# Fitting a nanobody to a CopY family regulator

How does a protein grip a surface where greasy side chains lie among charged ones? Covering hydrocarbon is usually favorable, but covering a charge strips away its water and calls for a polar partner in return. That is the problem posed by this mostly helical site on a CopY family transcriptional regulator from unclassified Theionarchaea.

Target sequence, possibly a single domain: MITDRLGPLERTIMEVFWEKKQADARDVYFELNRKKKIAYTTINTTLTRLHKKGLLKRKLVKGRGGHRYIYTIAKSKPKYIDHVIGSTIDDLLMRFGTRTISYFSESLNLSEKDVEKLRARLKELSHE

Starting binder, a 112-residue nanobody: EVQLVESGGGLVQAGGSLRLSCVASGIVLSNGATAWYRQPPGNERDWVATILNDLTKYADSVKGRFTVSRDNAKNTLYLQMNSLEPEDTATYYCWDRWDKIWGQGTLVTVSS

Structure prediction before any mutation:
Amino acid sequence: MITDRLGPLERTIMEVFWEKKQADARDVYFELNRKKKIAYTTINTTLTRLHKKGLLKRKLVKGRGGHRYIYTIAKSKPKYIDHVIGSTIDDLLMRFGTRTISYFSESLNLSEKDVEKLRARLKELSHE
Amino acid sequence: EVQLVESGGGLVQAGGSLRLSCVASGIVLSNGATAWYRQPPGNERDWVATILNDLTKYADSVKGRFTVSRDNAKNTLYLQMNSLEPEDTATYYCWDRWDKIWGQGTLVTVSS
């Protein structure tokens, strides 16, 4: 099963960060509200969730109006995509074992070298 | 800083139970597969259990006795070890597959 953990709003916010690299909640609020009205509190909650998922880092910064978080990208878009694909392959390997390898080998005409890489990966997960 | 820290090891009598914990910082365990390994004294490191999402796999020697679980809110991996045997004596390690990071280990000694 694919475990893409980004909901629609989370994905929209991550696209902002993959472009801008750094923003606070106000920056995100203004960027997103150019096209669609989204509550500021909803954006804050979503930023906290993305931070807990390890996709954004944050730093508490003191300002004249109080404290705020500055968020920065933790993973580039290519690294995020690689992670999702890799986790999906691992899920298939753990769920279906060597049958996953046989399917990919036959369906994609994989080289013996590529088949061995998949076998090694399965061994890391379950020593099958 | 990326770090895995195991705890909960100790001395226990055969038939007893222990719960090991592995707390992660700098990485998010729920983003990939994580595992427990163990190294008996004077031997190589052996695989014990792996968890990925809702999937768990166990070495034959521990099936039915050990349970791996993960608390995503605490970013912590657990190993519940029941019906312990002297053969379970080992240093237990937490491993994160994606970042290829090992913990420092926690010693479990099972006396007869």

Nothing here is measured in a lab: both the structures and the effects of replacements are computed. Numbering runs sequentially along each chain, rather than by an antibody scheme. Every step alters the binder and is compared with the reference, the best design up to that point.

## CDR1 and the base of CDR2

Problem 1. The backbone of binder S30, in CDR1, hydrogen-bonds to target R5. What does S30E do?

Solution. Predicted affinity is about the same. E30 keeps no steady contact, so an acid near an arginine is no guarantee of a salt bridge. The reference stands.

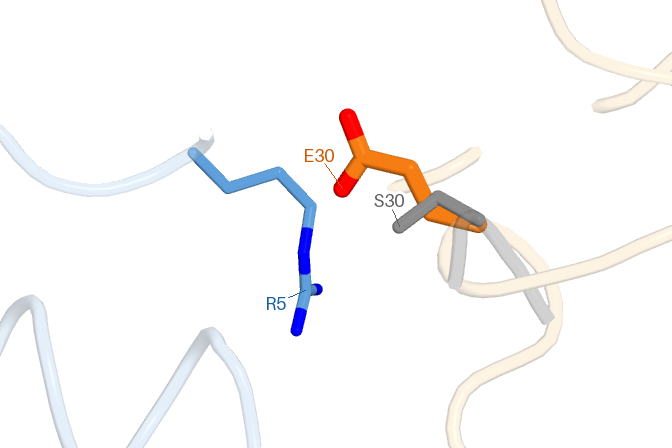
S30E beside target R5, with the old side chain gray, the new one orange and target residues blue, as in all close-ups. Only one of the repeated predictions is pictured each time, with dashes for its possible hydrogen bonds; the text follows the consensus of the predictions, so the two can differ.

Problem 2. Binder T50, in CDR2, rests against target M94 and L125 and hydrogen-bonds to the latter's backbone. How does T50E fare?

Solution. The predicted effect is strongly negative, with no reliable binding arrangement to inspect. Plausibly, a longer, charged side chain suits this greasy spot poorly.

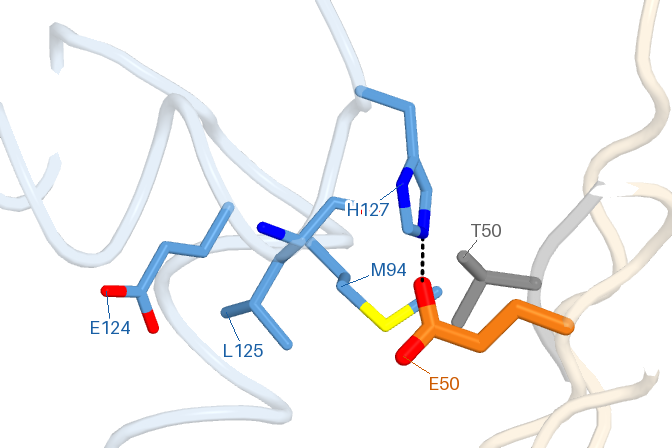
T50E with target M94, E124, L125 and H127.

Problem 3. In CDR1, binder V28 leans on target K53. What follows from V28S?

Solution. Predicted binding hardly changes, and valine stays. Serine still touches that lysine and adds a backbone-to-backbone hydrogen bond, so valine's methyl groups seem dispensable here.

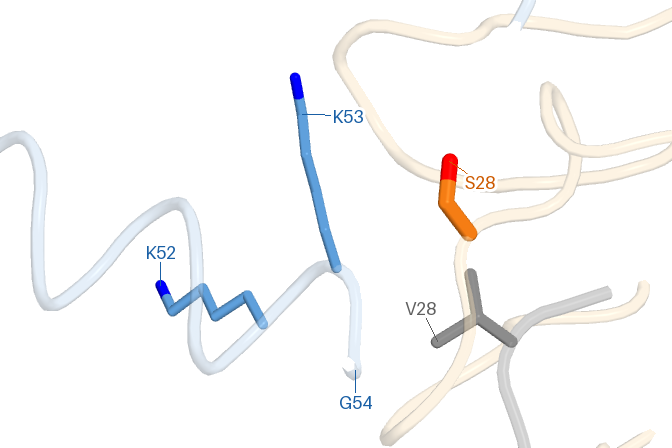
V28S with target K52, K53 and G54.

Problem 4. Return to binder T50, against target M94 and L125. What about T50Y, which is uncharged and keeps a hydroxyl?

Solution. It is predicted to bind far more weakly, again without a trustworthy placement. Glutamate and tyrosine are both larger than threonine, which suggests that room is limited.

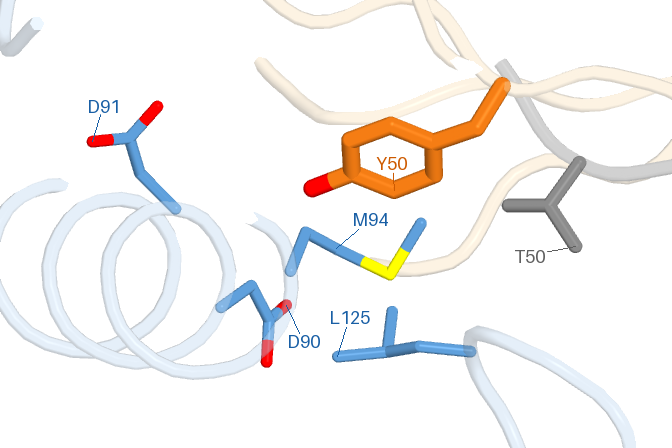
T50Y with target D90, D91, M94 and L125.

## CDR2 and the helix carrying target M94

Problem 5. Binder D54 forms a salt bridge with target R95 but lies near the like charge of target D91. What does D54N do?

Solution. The predicted effect is neutral, so aspartate stays. N54 only grazes the arginine, and binder N53 loses its hydrogen bond to target D91. Lost attraction and relieved repulsion may roughly cancel.

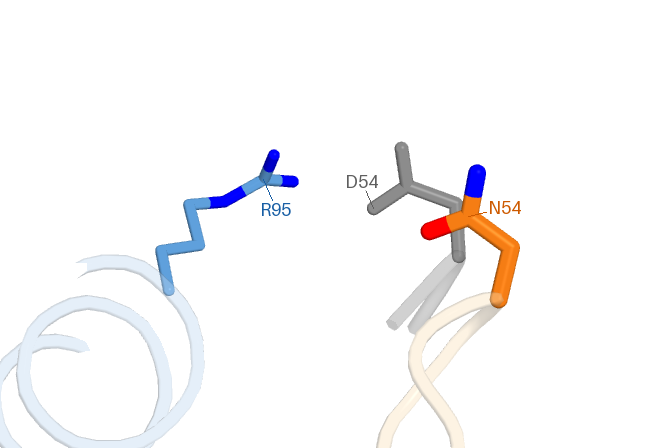
D54N beside target R95.

Problem 6. Binder T56 just brushes target M94. Does T56V, trading hydroxyl for methyl, matter?

Solution. Predicted affinity is essentially unchanged, and threonine is retained. V56 makes no lasting contact, so the position probably lies too far out to contribute.

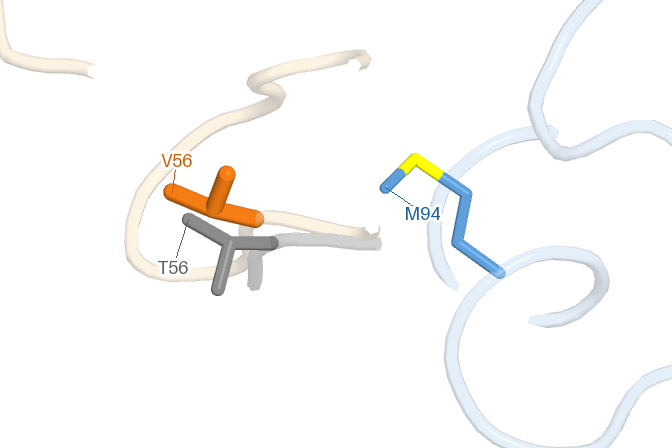
T56V beside target M94.

Problem 7. Binder L52 lies across target D90, D91 and M94. What happens with L52T?

Solution. This replacement is predicted to weaken binding greatly. Threonine reaches only the methionine, and hydrogen bonds from binder N31 and N53 disappear. Leucine's reach may help seat the surrounding loops.

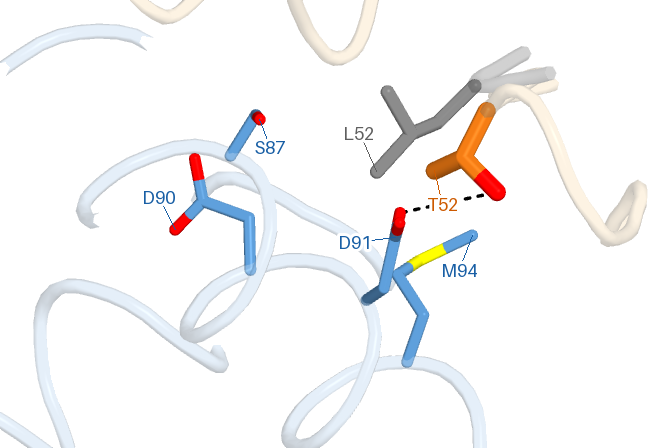
L52T with target S87, D90, D91 and M94.

Problem 8. And L52G, which removes the side chain covering those three target residues?

Solution. The design is predicted to bind worse. G52 scarcely meets target M94, consistent with lost packing. The contacts do not explain why glycine costs less than threonine.

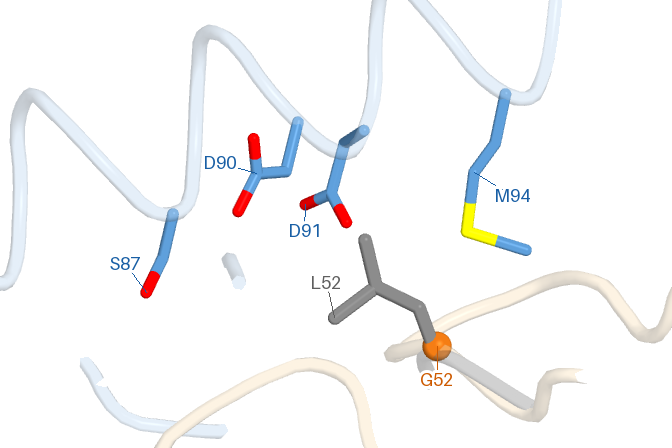
L52G with target S87, D90, D91 and M94.

Problem 9. Binder L55 touches target D91, M94 and R95. What does shortening it by L55V do?

Solution. The design is predicted to bind more tightly and becomes the reference. Valine keeps the methionine and arginine contacts but leaves target D91, perhaps freeing that carboxylate to meet water. Binder CDR3 also picks up packing against target G86 and E124.

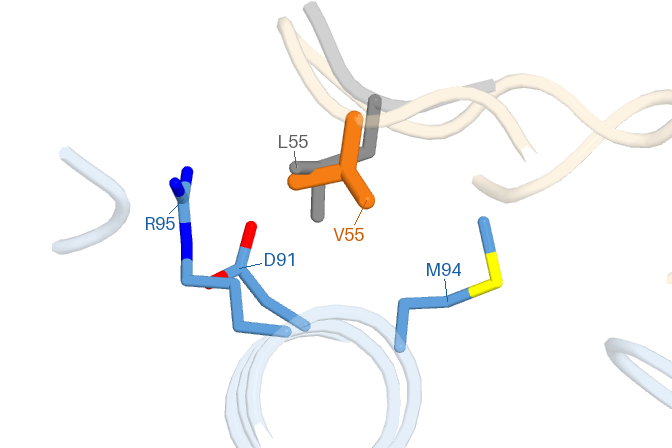
L55V with target D91, M94 and R95.

Problem 10. Binder L52 spans target D90, D91 and M94, while binder N53 hydrogen-bonds to that D91. What do L52Y and N53F do together?

Solution. Predicted affinity is far lower, and no dependable pose emerges. Two rings may crowd the helix, and phenylalanine cannot supply the hydrogen bond, but their effects cannot be separated here.

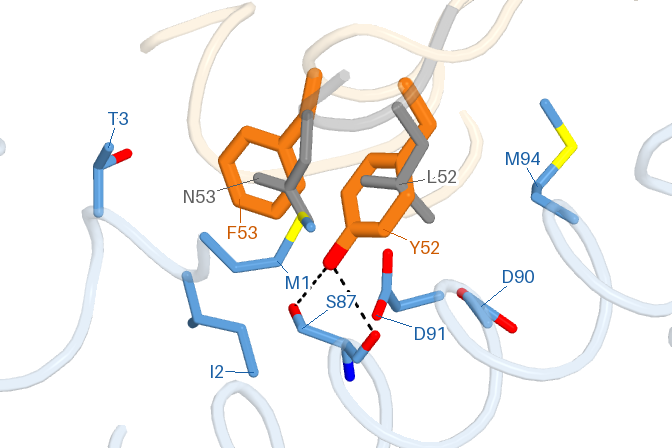
L52Y and N53F with target residues including S87, D90, D91 and M94.

Problem 11. With binder V55 in place, L52 still covers the same three target residues. How does L52G fare now?

Solution. Again the predicted effect is negative. Glycine only skims target D91 and M94. Binder N53 gains hydrogen bonds to target S87 and D91, but these apparently cannot make up for leucine's packing.

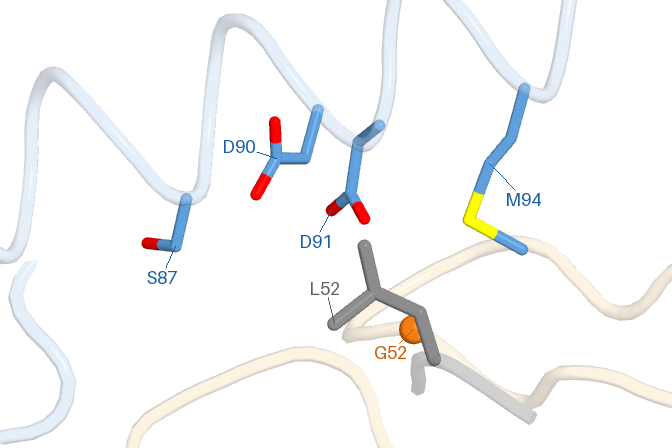
L52G in the V55 design, with target S87, D90, D91 and M94.

## CDR1 and CDR2 on neighboring patches

Problem 12. Binder G26 has no regular partner, and binder V28 rests on target K53. What comes of G26L with V28T?

Solution. The pair is predicted to strengthen binding, and both enter the reference. L26 reaches target H51, while T28 hydrogen-bonds to the backbone of target K53. Added packing and a polar anchor could each help; neither is tested alone.

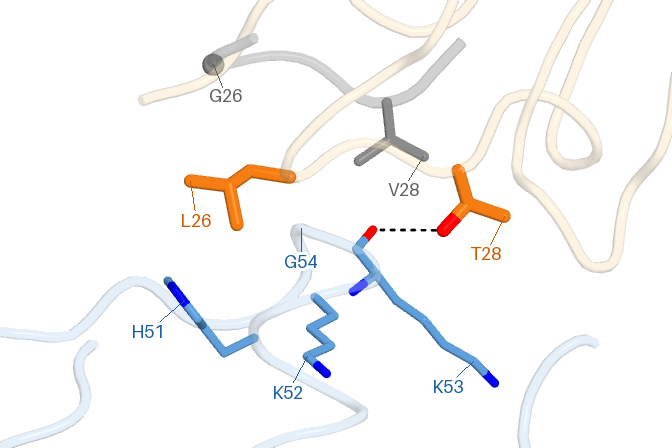
G26L and V28T with target H51, K52, K53 and G54.

Problem 13. Binder L52 remains against target D90, D91 and M94. What does L52Y do by itself?

Solution. It is predicted to bind more weakly. Yet tyrosine keeps all three contacts and adds hydrogen bonds to target R5 and the backbone of target S87. The contacts alone do not explain the loss; leucine may simply fit better than either smaller or larger residues.

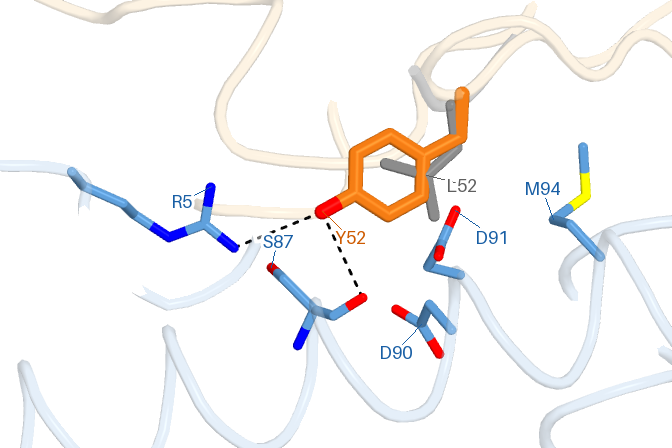
L52Y with target R5, S87, D90, D91 and M94.

Problem 14. Binder N31 now hydrogen-bonds through its backbone to target R5 and S87. What is the effect of N31F?

Solution. Predicted affinity is higher, and F31 joins the reference. The backbone bonds survive, while the ring settles against target R5, K53 and L55. Arginine and lysine have long hydrocarbon stems, which with the leucine probably make a good bed for an aromatic ring.

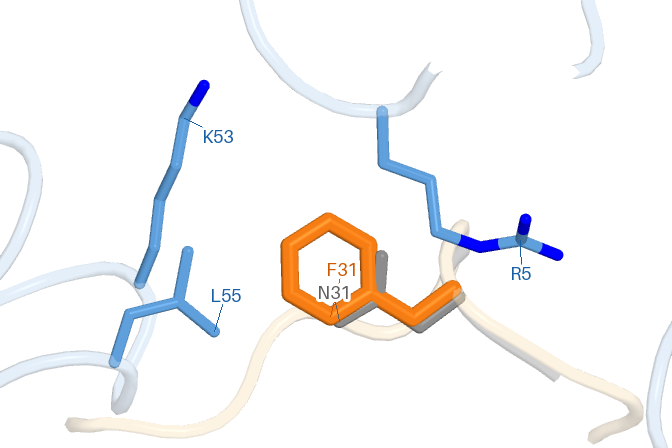
N31F with target R5, K53 and L55.

Problem 15. Binder F31 occupies that patch, and binder V55 touches target M94 and R95. What about F31N with V55I?

Solution. The combination is predicted to bind worse. N31 keeps the backbone bonds without the ring's packing, and I55 extends to target D91. Losing the ring is a likely cost, given the previous step; isoleucine's share is unknown.

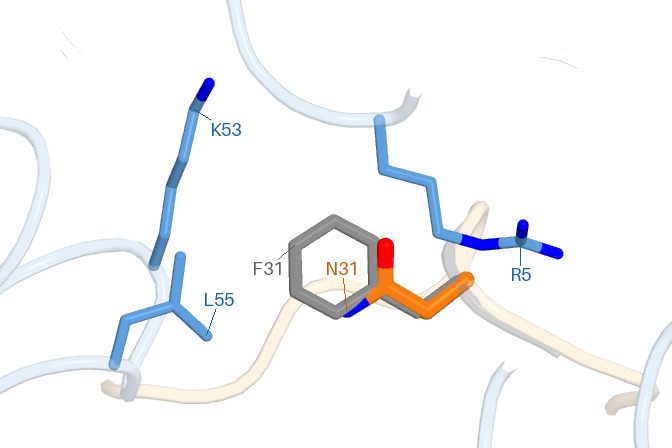
F31N with target R5, K53 and L55.

Problem 16. Binder T28 bonds to the backbone of target K53, and binder V55 meets target M94 and R95. What if T28V and V55L restore the starting residues?

Solution. Predicted affinity is much lower. V28 has no stable contact, binder L26 leaves target H51, and the restored leucine touches target D91 again. Step 9 suggests that leucine contributes to the loss, though loosening of CDR1 may as well.

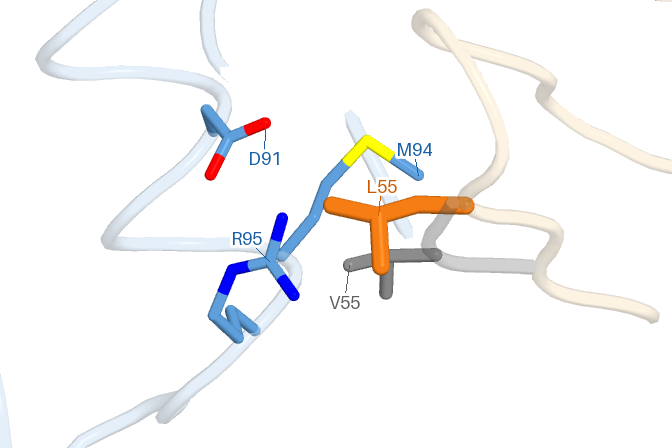
V55L with target D91, M94 and R95.

## CDR3 and CDR1

Problem 17. In CDR3, binder R97 forms salt bridges with target D90 and E124 and touches target L125, but sits near positively charged target R121. How does R97L fare?

Solution. It is predicted to weaken binding. Leucine keeps only the L125 contact, and binder W98 loses contacts with target R5, Y80 and H83. The two salt bridges seem to outweigh the nearby repulsion.

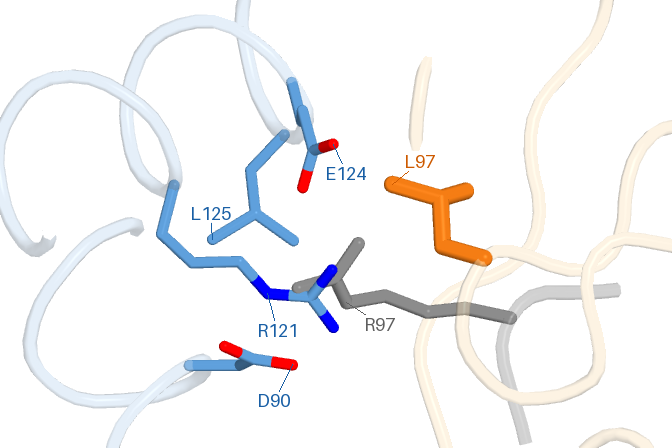
R97L with target D90, R121, E124 and L125.

Problem 18. Binder A33, in CDR1, lightly touches target L125, while binder R97 bridges the two acids. What do A33W and R97P do?

Solution. The predicted effect is strongly negative, and the binder shifts. W33 hydrogen-bonds to target D90 and lies against target R121, E124 and L125, but P97 hardly reaches the target, and binder T28 and F31 each lose a hydrogen bond. Tryptophan's bulk, proline's rigidity and the missing charge could all contribute.

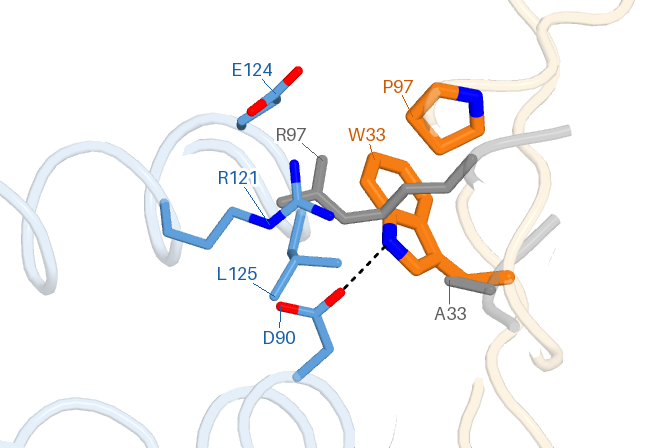
A33W and R97P with target D90, R121, E124 and L125.

Problem 19. Binder L26 rests on target H51, and binder G32 is just within reach of target S87. What follows from L26I with G32N?

Solution. The design is predicted to bind far worse. I26 moves to target G54, N32 meets target H83, and binder T28 and F31 lose their holds on target K53. CDR1 appears to be reseated, though either replacement could be responsible.

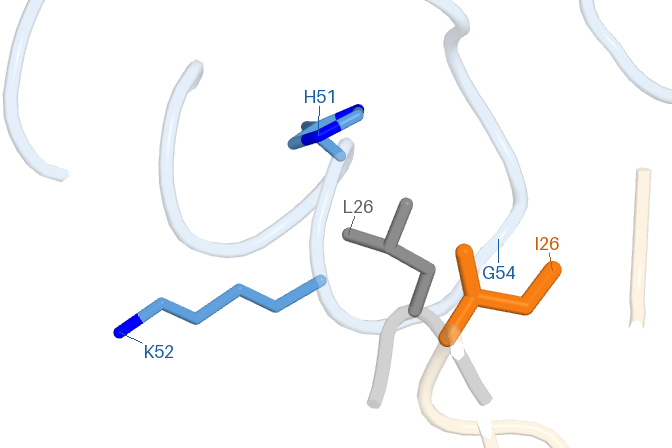
L26I with target H51, K52 and G54.

## The whole interface

The best design is the reference from step 14, carrying G26L, V28T, N31F and L55V. It is predicted to bind far more tightly than the start, with a confidently modelled interface.

Final sequence: EVQLVESGGGLVQAGGSLRLSCVASLITLSFGATAWYRQPPGNERDWVATILNDVTKYADSVKGRFTVSRDNAKNTLYLQMNSLEPEDTATYYCWDRWDKIWGQGTLVTVSS

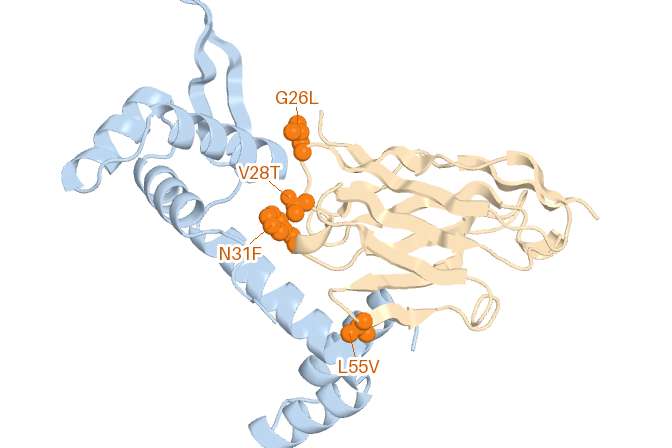
The final complex, with the target pale blue, the binder pale orange and side chains that differ from the start as orange spheres.

What does this target want? Around target M94, the predictions favor closely sized side chains: the binder's small T50, its leucine at 52, and valine over leucine at 55. In CDR1 they favor an aromatic ring at 31, lying on target R5, K53 and L55, along with L26 and T28 as a pair, which supply packing and a backbone-directed hydrogen bond.

In CDR3 they favor a positive R97 between target D90 and E124. Binder W98, against target Y80, H83 and V84, and framework W47, against target S126 and H127, also contribute modelled contacts, though neither is varied. Binder positions 30, 54 and 56 tolerate the replacements tried without predicted gain.

The predictions argue against large residues at binder position 50, shrinking or enlarging L52, removing the charge at 97, and combinations that dislodge CDR1. At this site, a side chain that fits and leaves its neighbors in place tends to fare better than one that merely adds contacts.